# Reviewing a minibinder against an MmcQ/YjbR family protein

This site asks a binder to cover exposed aromatic rings while accommodating the acidic side chains and polar backbone beside them. The target is an MmcQ/YjbR family DNA-binding protein from Alphaproteobacteria, and the binder is a helical miniprotein of 87 residues. All structures and binding outcomes here come from computational prediction, not measurement.

Target sequence: MQRGFVDIYCRGLLGTARTTPFGDDVVIWTVHGHMFAAYAQDGEGLSLRIADKITAHQLVGQKRAVTSPYLKGTGWVLFPWETAPTELRDWIFKSYRLVLNDGNTGVS

Starting binder: ESVDAYLNRLKKKMKFKKVFKFPGYKEAAKQVVRQFKIAYDKYGVIPEALDKRFRKWLEKQKDKLPKEFVKALEKEMKKLIKELKAQ

Predicted complex (target, then binder):
């Protein structure tokens, strides 16, 4: 199942932690306390942070993702669980790197 | 810290008296709902998603909690959701 794959991959990235702040139904992966990936156990896919609006719009326009229905802001898209595991892994790593770098510059 | 972990610590703190008393349930419910609010603020969840997660969370332990506490939890979350949607 894709959720197991996501957890294994995220656990292997440096500085990450798995948290369930809203109860066991929602999993949030953080790097140094900043969220970079999230999914619900009963959800339709994985929410990831995308670097810029143009890329996010392209993914949505290509029907590869949708704007995340759970998170504020236009930088979060949801990749359906049907997404190829290698593609999903690549997007996870990009989100992780983006958040890792942003997290060190601060968010109020 | 998850809301499950917080609920358990809160129940442990109050279990010393062996009985939850009304209005003790109201104050406990406010504290649990505040933990949902803290997570909501931290992770940027929309109000509809927060409400959905609360309802699923509650369903999993509803039968293990006193009825009056469940009612207080529902009342306090409804109040919070209404407030957040009004922003």
């Amino acid at each position: 199942m894709q959720r197991g794959f996501v957890d294994i991959y995220c656990r292997g990235l440096l500085g990450t932690a798995r948290t369930t702040p809203f109860g066991d139904d929602v999993v949030i992966w953080t790097v140094h306390g900043h969220m970079f990936a999230a999914y619900a156990q009963d959800g339709e896919g994985l929410s990831l942070r995308i670097a810029d609006k143009i890329t996010a719009h392209q993914l949505v326009g290509q029907k590869r993702a949708v704007t995340s229905p759970y998170l504020k802001g236009t930088g979060w898209v949801l990749f359906p669980w049907e997404t190829a595991p290698t593609e999903l892994r690549d997007w996870i790593f990009k989100s992780y790197r983006l958040v890792l770098n942003d997290g060190n510059t601060g968010v109020s | 810290e998850s809301v499950d972990a917080y609920l358990n610590r809160l129940k442990k703190k109050m279990k010393f008296k062996k009985v939850f008393k009304f209005p003790g349930y109201k104050e406990a419910a406010k504290q649990v709902v505040r933990q949902f609010k803290i997570a909501y603020d931290k992770y940027g969840v929309i109000p509809e998603a927060l409400d959905k997660r609360f309802r699923k969370w509650l369903e999993k332990q509803k039968d293990k909690l006193p009825k009056e506490f469940v009612k207080a939890l529902e009342k306090e979350m409804k109040k919070l959701i209404k407030e957040l949607k009004a922003q």

One target loop presents Pro21, Phe22, Asp24 and Asp25, and another presents Tyr70, Leu71 and Lys72. Asp42 and the strand residues Val26, Ile28 and Met35 also line the site. Each round edits the best design so far and is compared with it, and only improvements are carried forward.

## Round 1: Glu1 to Met

The binder's N-terminal Glu1 only grazes target Pro21. Methionine here is predicted to be strongly deleterious and is dropped. The variant cannot be placed reliably on the target, a loss that so faint a contact does not explain.

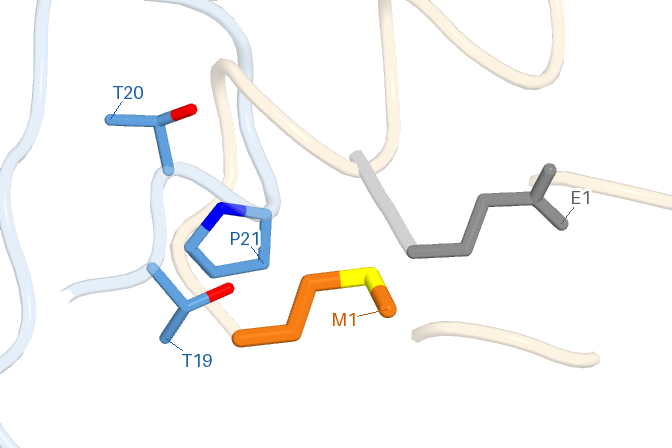
Glu1 to Met, overlaid on the earlier pose near target Thr19, Thr20 and Pro21, with the old side chain gray, the new one orange and target residues blue. Throughout, dashed lines are the polar contacts of just the one model drawn; the text counts only contacts that most of the models share.

## Round 2: Lys60 to Glu

Lys60, in binder helix 3, lies just within reach of target Asp25. With glutamate, predicted affinity decreases sharply, so lysine stays. No dependable binding arrangement emerges, possibly because the new carboxylate is repelled by the acidic loop.

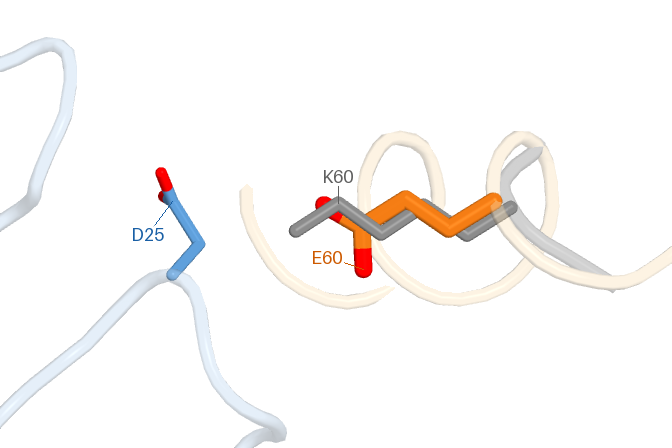
Lys60 to Glu beside target Asp25.

## Round 3: Phe36 to Val

Phe36, in binder helix 2, rests against target Phe22. The valine variant is expected to be a much weaker binder and is set aside. Val36 hardly reaches the ring, and the lost nonpolar cover probably outweighs new contacts elsewhere, such as binder Tyr43 with Phe22.

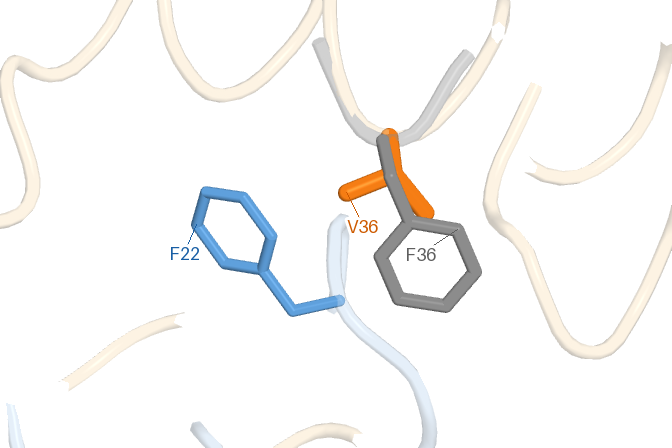
Phe36 to Val beside target Phe22.

## Round 4: Ala49 to Ile and Lys56 to His

In binder helix 3, Ala49 touches target Tyr70 and Lys56 forms a salt bridge with target Asp42. Together the edits are predicted to be strongly deleterious, and neither is kept.

Ile49 still meets Tyr70, but His56 trades the salt bridge for a hydrogen bond to target Asp25, and binder Ile46 loses its packing against Tyr70 and Lys72. Crowding by isoleucine or the missing charge pair could each be responsible.

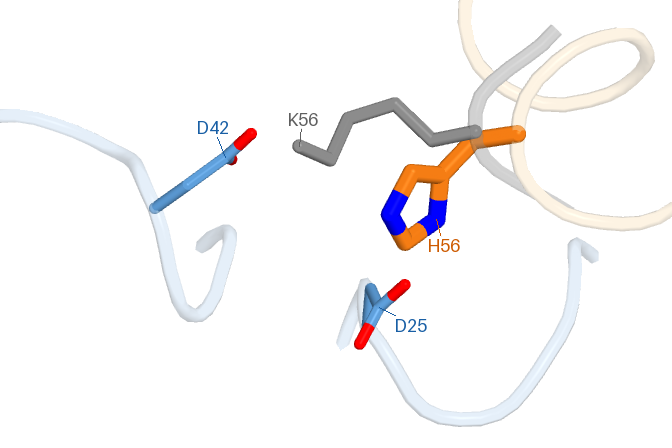
Lys56 to His with target Asp25 and Asp42.

## Round 5: Arg53 to Lys

Arg53, in binder helix 3, lies across target Phe22 and Val26 and pairs with Asp42. Predicted affinity decreases greatly with lysine, and the edit is discarded. The complex has no trustworthy geometry. Since the charge is conserved, the likely loss is arginine's reach or its broad, flat guanidinium group.

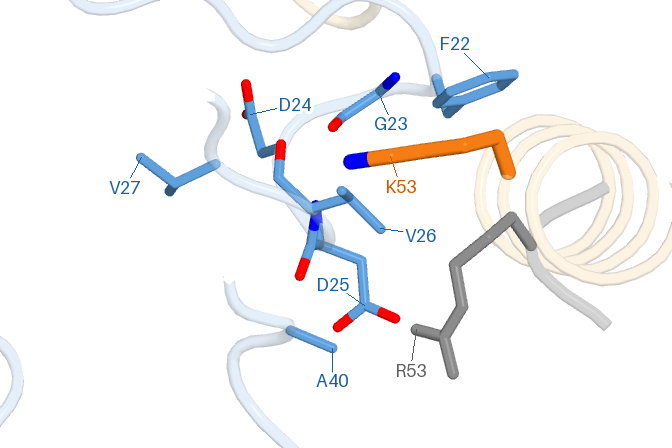
Arg53 to Lys, overlaid on the earlier pose near target Phe22, Asp25 and Val26.

## Round 6: Ala39 to Asn

Ala39, in binder helix 2, contacts target Phe22. Asparagine is predicted to be beneficial, and this variant becomes the best design so far.

Asn39 keeps the Phe22 contact, touches target Pro21 and hydrogen bonds to its backbone. Binder Ile46 also gains contact with target Leu71. The amide plausibly helps by satisfying a backbone carbonyl beside the ring, which alanine's methyl group cannot do.

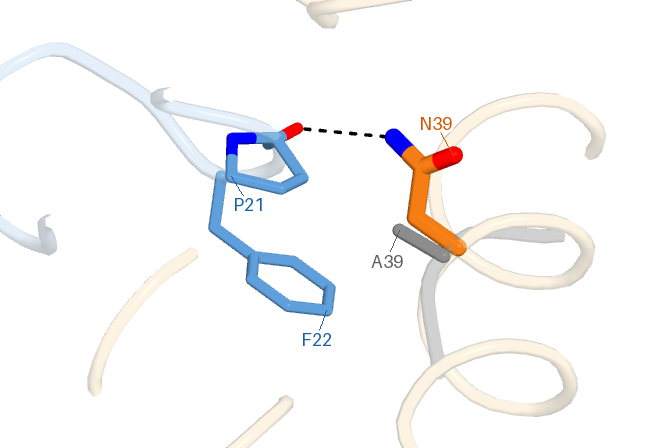
Ala39 to Asn with target Pro21 and Phe22.

## Round 7: Arg55 to Lys

Arg55, in binder helix 3, has no lasting contact with the target. The swap is predicted to be neutral and is not carried forward. Lys55 also stays clear of the interface and preserves the charge, which probably explains the indifference.

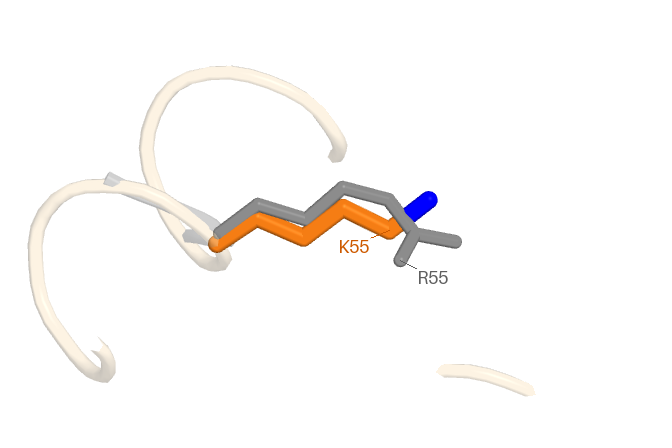
Arg55 to Lys, with no target residue close enough to draw.

## Round 8: Gly44 to Ile

Gly44, in the loop between binder helices 2 and 3, makes a backbone hydrogen bond with the backbone of target Lys72. The isoleucine variant is expected to be a far weaker binder, so glycine remains. Its placement on the target is uncertain. A side chain this large may disturb the close approach of the two loops.

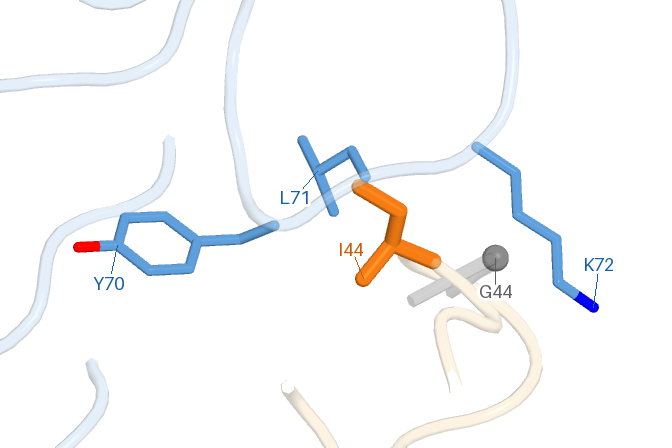
Gly44 to Ile, overlaid on the earlier pose near target Tyr70, Leu71 and Lys72.

## Round 9: Asn39 to Arg and Val45 to Leu

Binder Asn39 bonds to the backbone of target Pro21 and, like Val45 in the binder loop, touches Phe22. Predicted affinity decreases with this pair, which is dropped.

Arg39 and Leu45 reproduce those contacts, and binder Ser2 gains Pro21, but binder Leu50 loses Phe22. The larger side chains may shift the fit around the ring, though neither edit can be singled out.

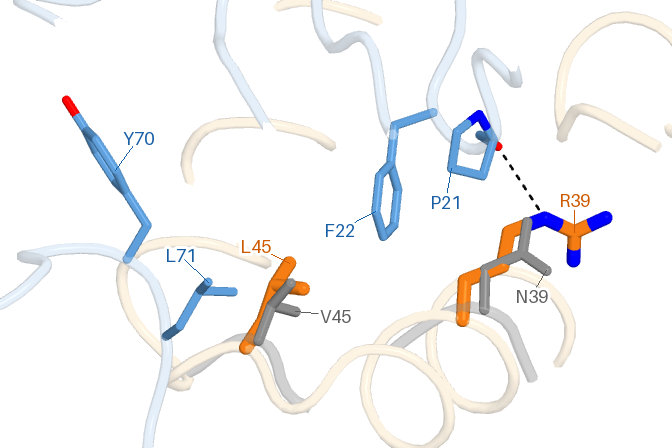
Asn39 to Arg and Val45 to Leu with target Pro21, Phe22, Tyr70 and Leu71.

## Round 10: Arg53 to Phe

Binder Arg53 combines contact with target Phe22 and Val26 with a salt bridge to Asp42. With phenylalanine, predicted affinity increases, giving a new best design so far.

Phe53 gives up the salt bridge, retains Phe22 and Val26, and adds target Tyr70. Read alongside the lysine variant, this suggests that a broad, flat side chain matters more than positive charge in this largely nonpolar patch.

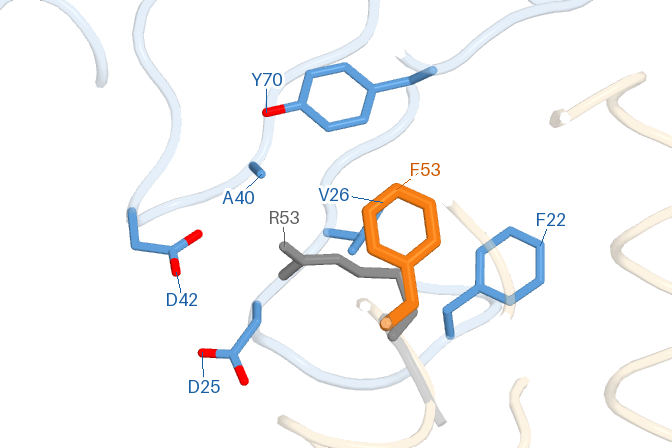
Arg53 to Phe among target Phe22, Val26, Asp42 and Tyr70.

## Round 11: Leu50 to Pro and Lys52 to Glu

In binder helix 3, Leu50 sits against target Phe22 and Lys52 brushes target Tyr70. The combination is predicted to be highly deleterious and is rejected.

Neither new residue holds a target contact. Binder Tyr40 exchanges Lys72 for Phe22, and Phe53 loses Tyr70. Proline may distort the helix and glutamate may repel target Asp42, but their effects are not separated.

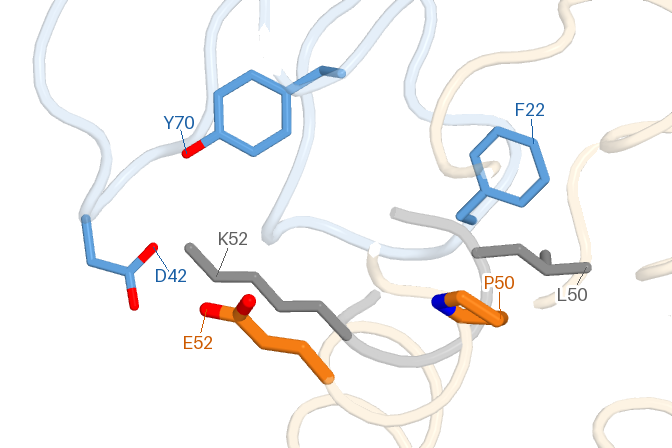
Leu50 to Pro and Lys52 to Glu with target Phe22, Asp42 and Tyr70.

## Round 12: Ile46 to Lys

Ile46, in the binder loop, lies along target Tyr70, Leu71 and Lys72 and bonds backbone to backbone with Tyr70. Predicted affinity is about the same with lysine, so isoleucine stays. Lys46 preserves these contacts, touches target Pro69 and hydrogen bonds to the backbone of target Ser68. The cost of ordering a flexible side chain may offset the additions.

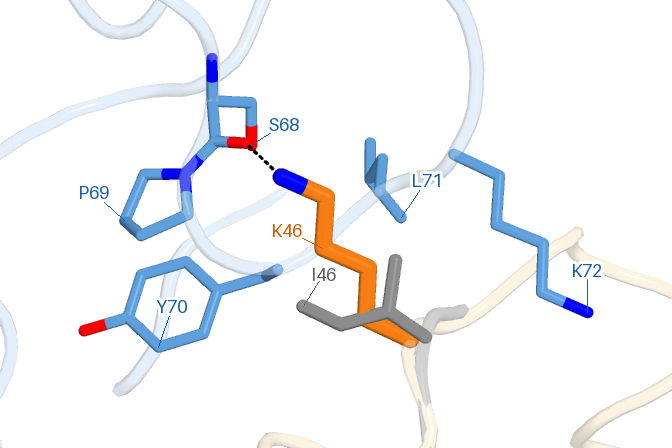
Ile46 to Lys along target Ser68 through Lys72.

## Round 13: Ile46 to Thr

The same binder isoleucine, spanning target Tyr70 through Lys72, now becomes a smaller, polar residue. The edit is predicted to be neutral and is not adopted. Thr46 retains the contacts and adds a hydrogen bond to the backbone of target Pro69. All three residues tried share the backbone bond to Tyr70, which may matter more than the side chain.

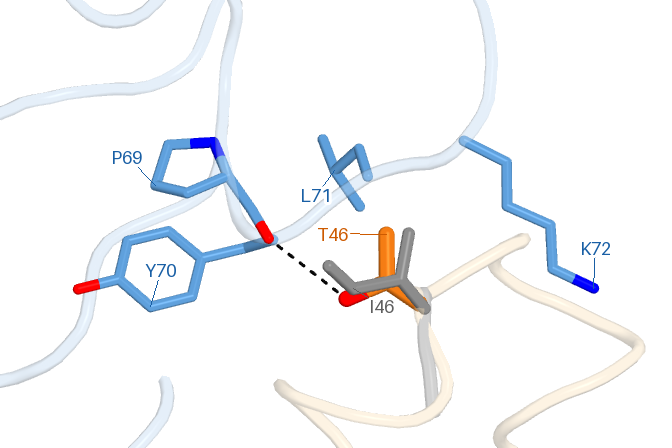
Ile46 to Thr along target Pro69 through Lys72.

## Round 14: Phe53 to Tyr

Binder Phe53 touches target Phe22, Val26 and Tyr70. The tyrosine variant is expected to bind about equally well, and phenylalanine is retained. Tyr53 loses Tyr70 but still covers Phe22 and Val26, suggesting that a ring against those two supplies most of the benefit.

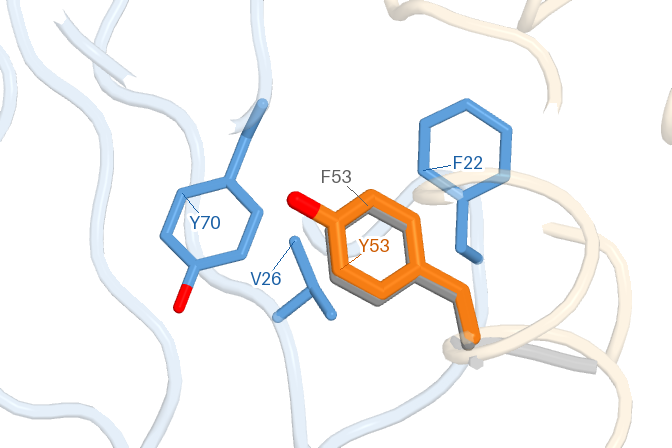
Phe53 to Tyr with target Phe22, Val26 and Tyr70.

## Round 15: Gly44 to Val and Ile46 to Thr

Binder Gly44 and Ile46 pair with the backbone of target Lys72 and Tyr70, respectively. Editing both leaves predicted affinity essentially unchanged, and the best design so far stands.

Both backbone bonds survive, and Thr46 again bonds to target Pro69. Glycine is evidently not essential at position 44. Valine may fit where the larger isoleucine does not, although the two variants also differ at positions 46 and 53.

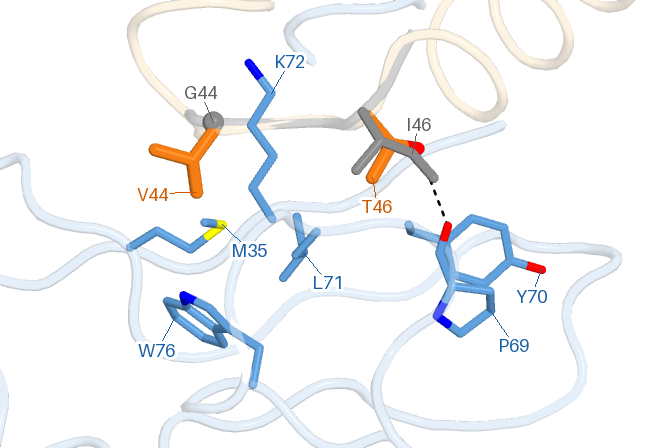
Gly44 to Val and Ile46 to Thr near target Met35, Pro69, Tyr70 and Lys72.

## Round 16: Lys52 to Arg

Binder Lys52 makes only glancing contact with target Tyr70. Arginine is predicted to be neutral and is not kept. Arg52 forms a salt bridge with target Asp42 and both touches and hydrogen bonds to Tyr70, while binder Lys60 settles against Asp25. These polar contacts may do little more than replace interactions with water.

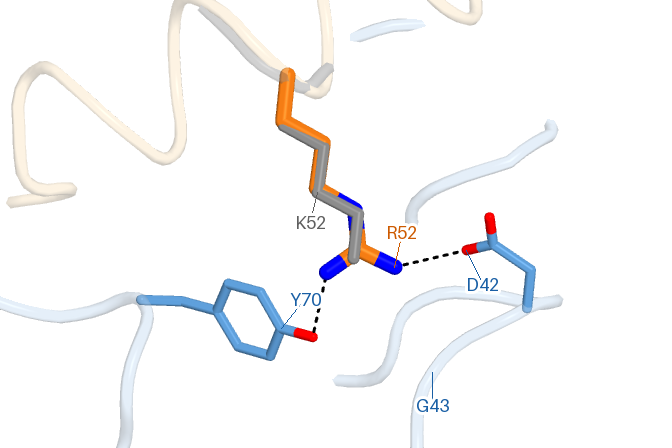
Lys52 to Arg with target Asp42, Gly43 and Tyr70.

## Round 17: Tyr6 to Val and Arg55 to Lys

Neither Tyr6, in binder helix 1, nor Arg55, in helix 3, consistently touches the target. The double variant is expected to be a stronger binder, and both edits are kept.

Val6 and Lys55 also lie off the interface, though binder Lys60 gains contact with target Asp25. That contact also appears in the neutral round 16, so it does not explain the result. Round 7 hints that Val6 is the contributor, but Val6 is never tested alone.

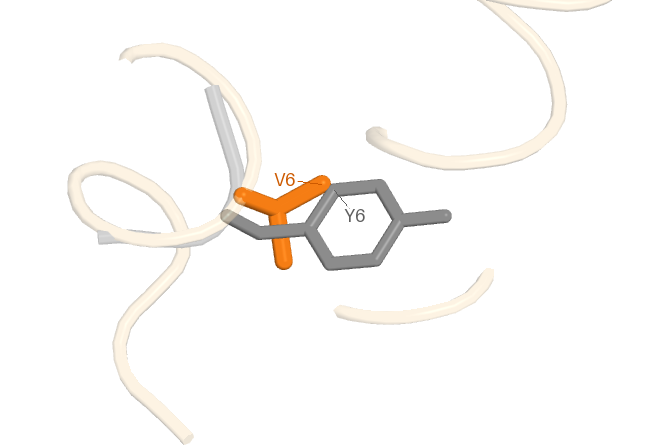
Tyr6 to Val, with no target residue close enough to draw.

## The resulting design

The best design overall combines Tyr6 to Val, Ala39 to Asn, Arg53 to Phe and Arg55 to Lys. It is expected to be a far stronger binder than the start, and its interface is modelled with confidence.

Final binder: ESVDAVLNRLKKKMKFKKVFKFPGYKEAAKQVVRQFKINYDKYGVIPEALDKFFKKWLEKQKDKLPKEFVKALEKEMKKLIKELKAQ

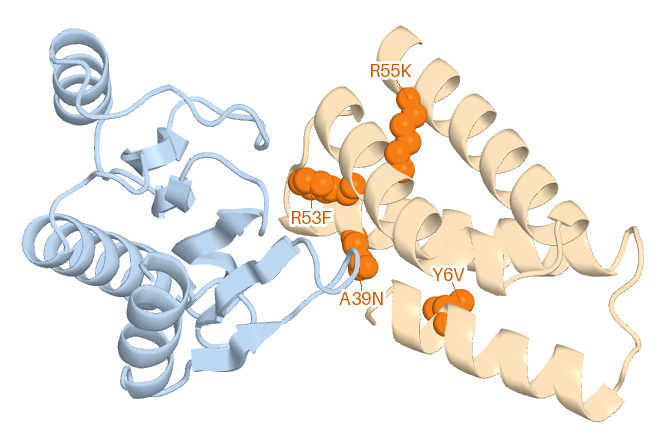
The whole final complex, with the target pale blue, the binder pale orange and side chains that differ from the start as orange spheres.

## What this target wants

The predictions favor a nonpolar enclosure for target Phe22, built from binder Val3, Phe36, Val45, Leu50 and an aromatic ring at position 53, either Phe or Tyr. At its rim, Asn39 supplies a hydrogen bond to the backbone of target Pro21, while binder Tyr43, never edited, covers Pro21, Ile28 and Met35.

Binder positions 44 and 46 pair with the backbone of target Lys72 and Tyr70, and position 46 accepts Ile, Lys or Thr. Binder Lys56 and Lys60 offer positive charges to target Asp42 and Asp25, although a further salt bridge from position 52 brings no predicted gain.

The predictions disfavor valine at binder position 36, lysine at 53, glutamate at 60, isoleucine at 44 and, for unclear reasons, methionine at 1. The combinations Ile49 with His56, Arg39 with Leu45, and Pro50 with Glu52 are also best avoided, though the evidence against them applies only to the pairs.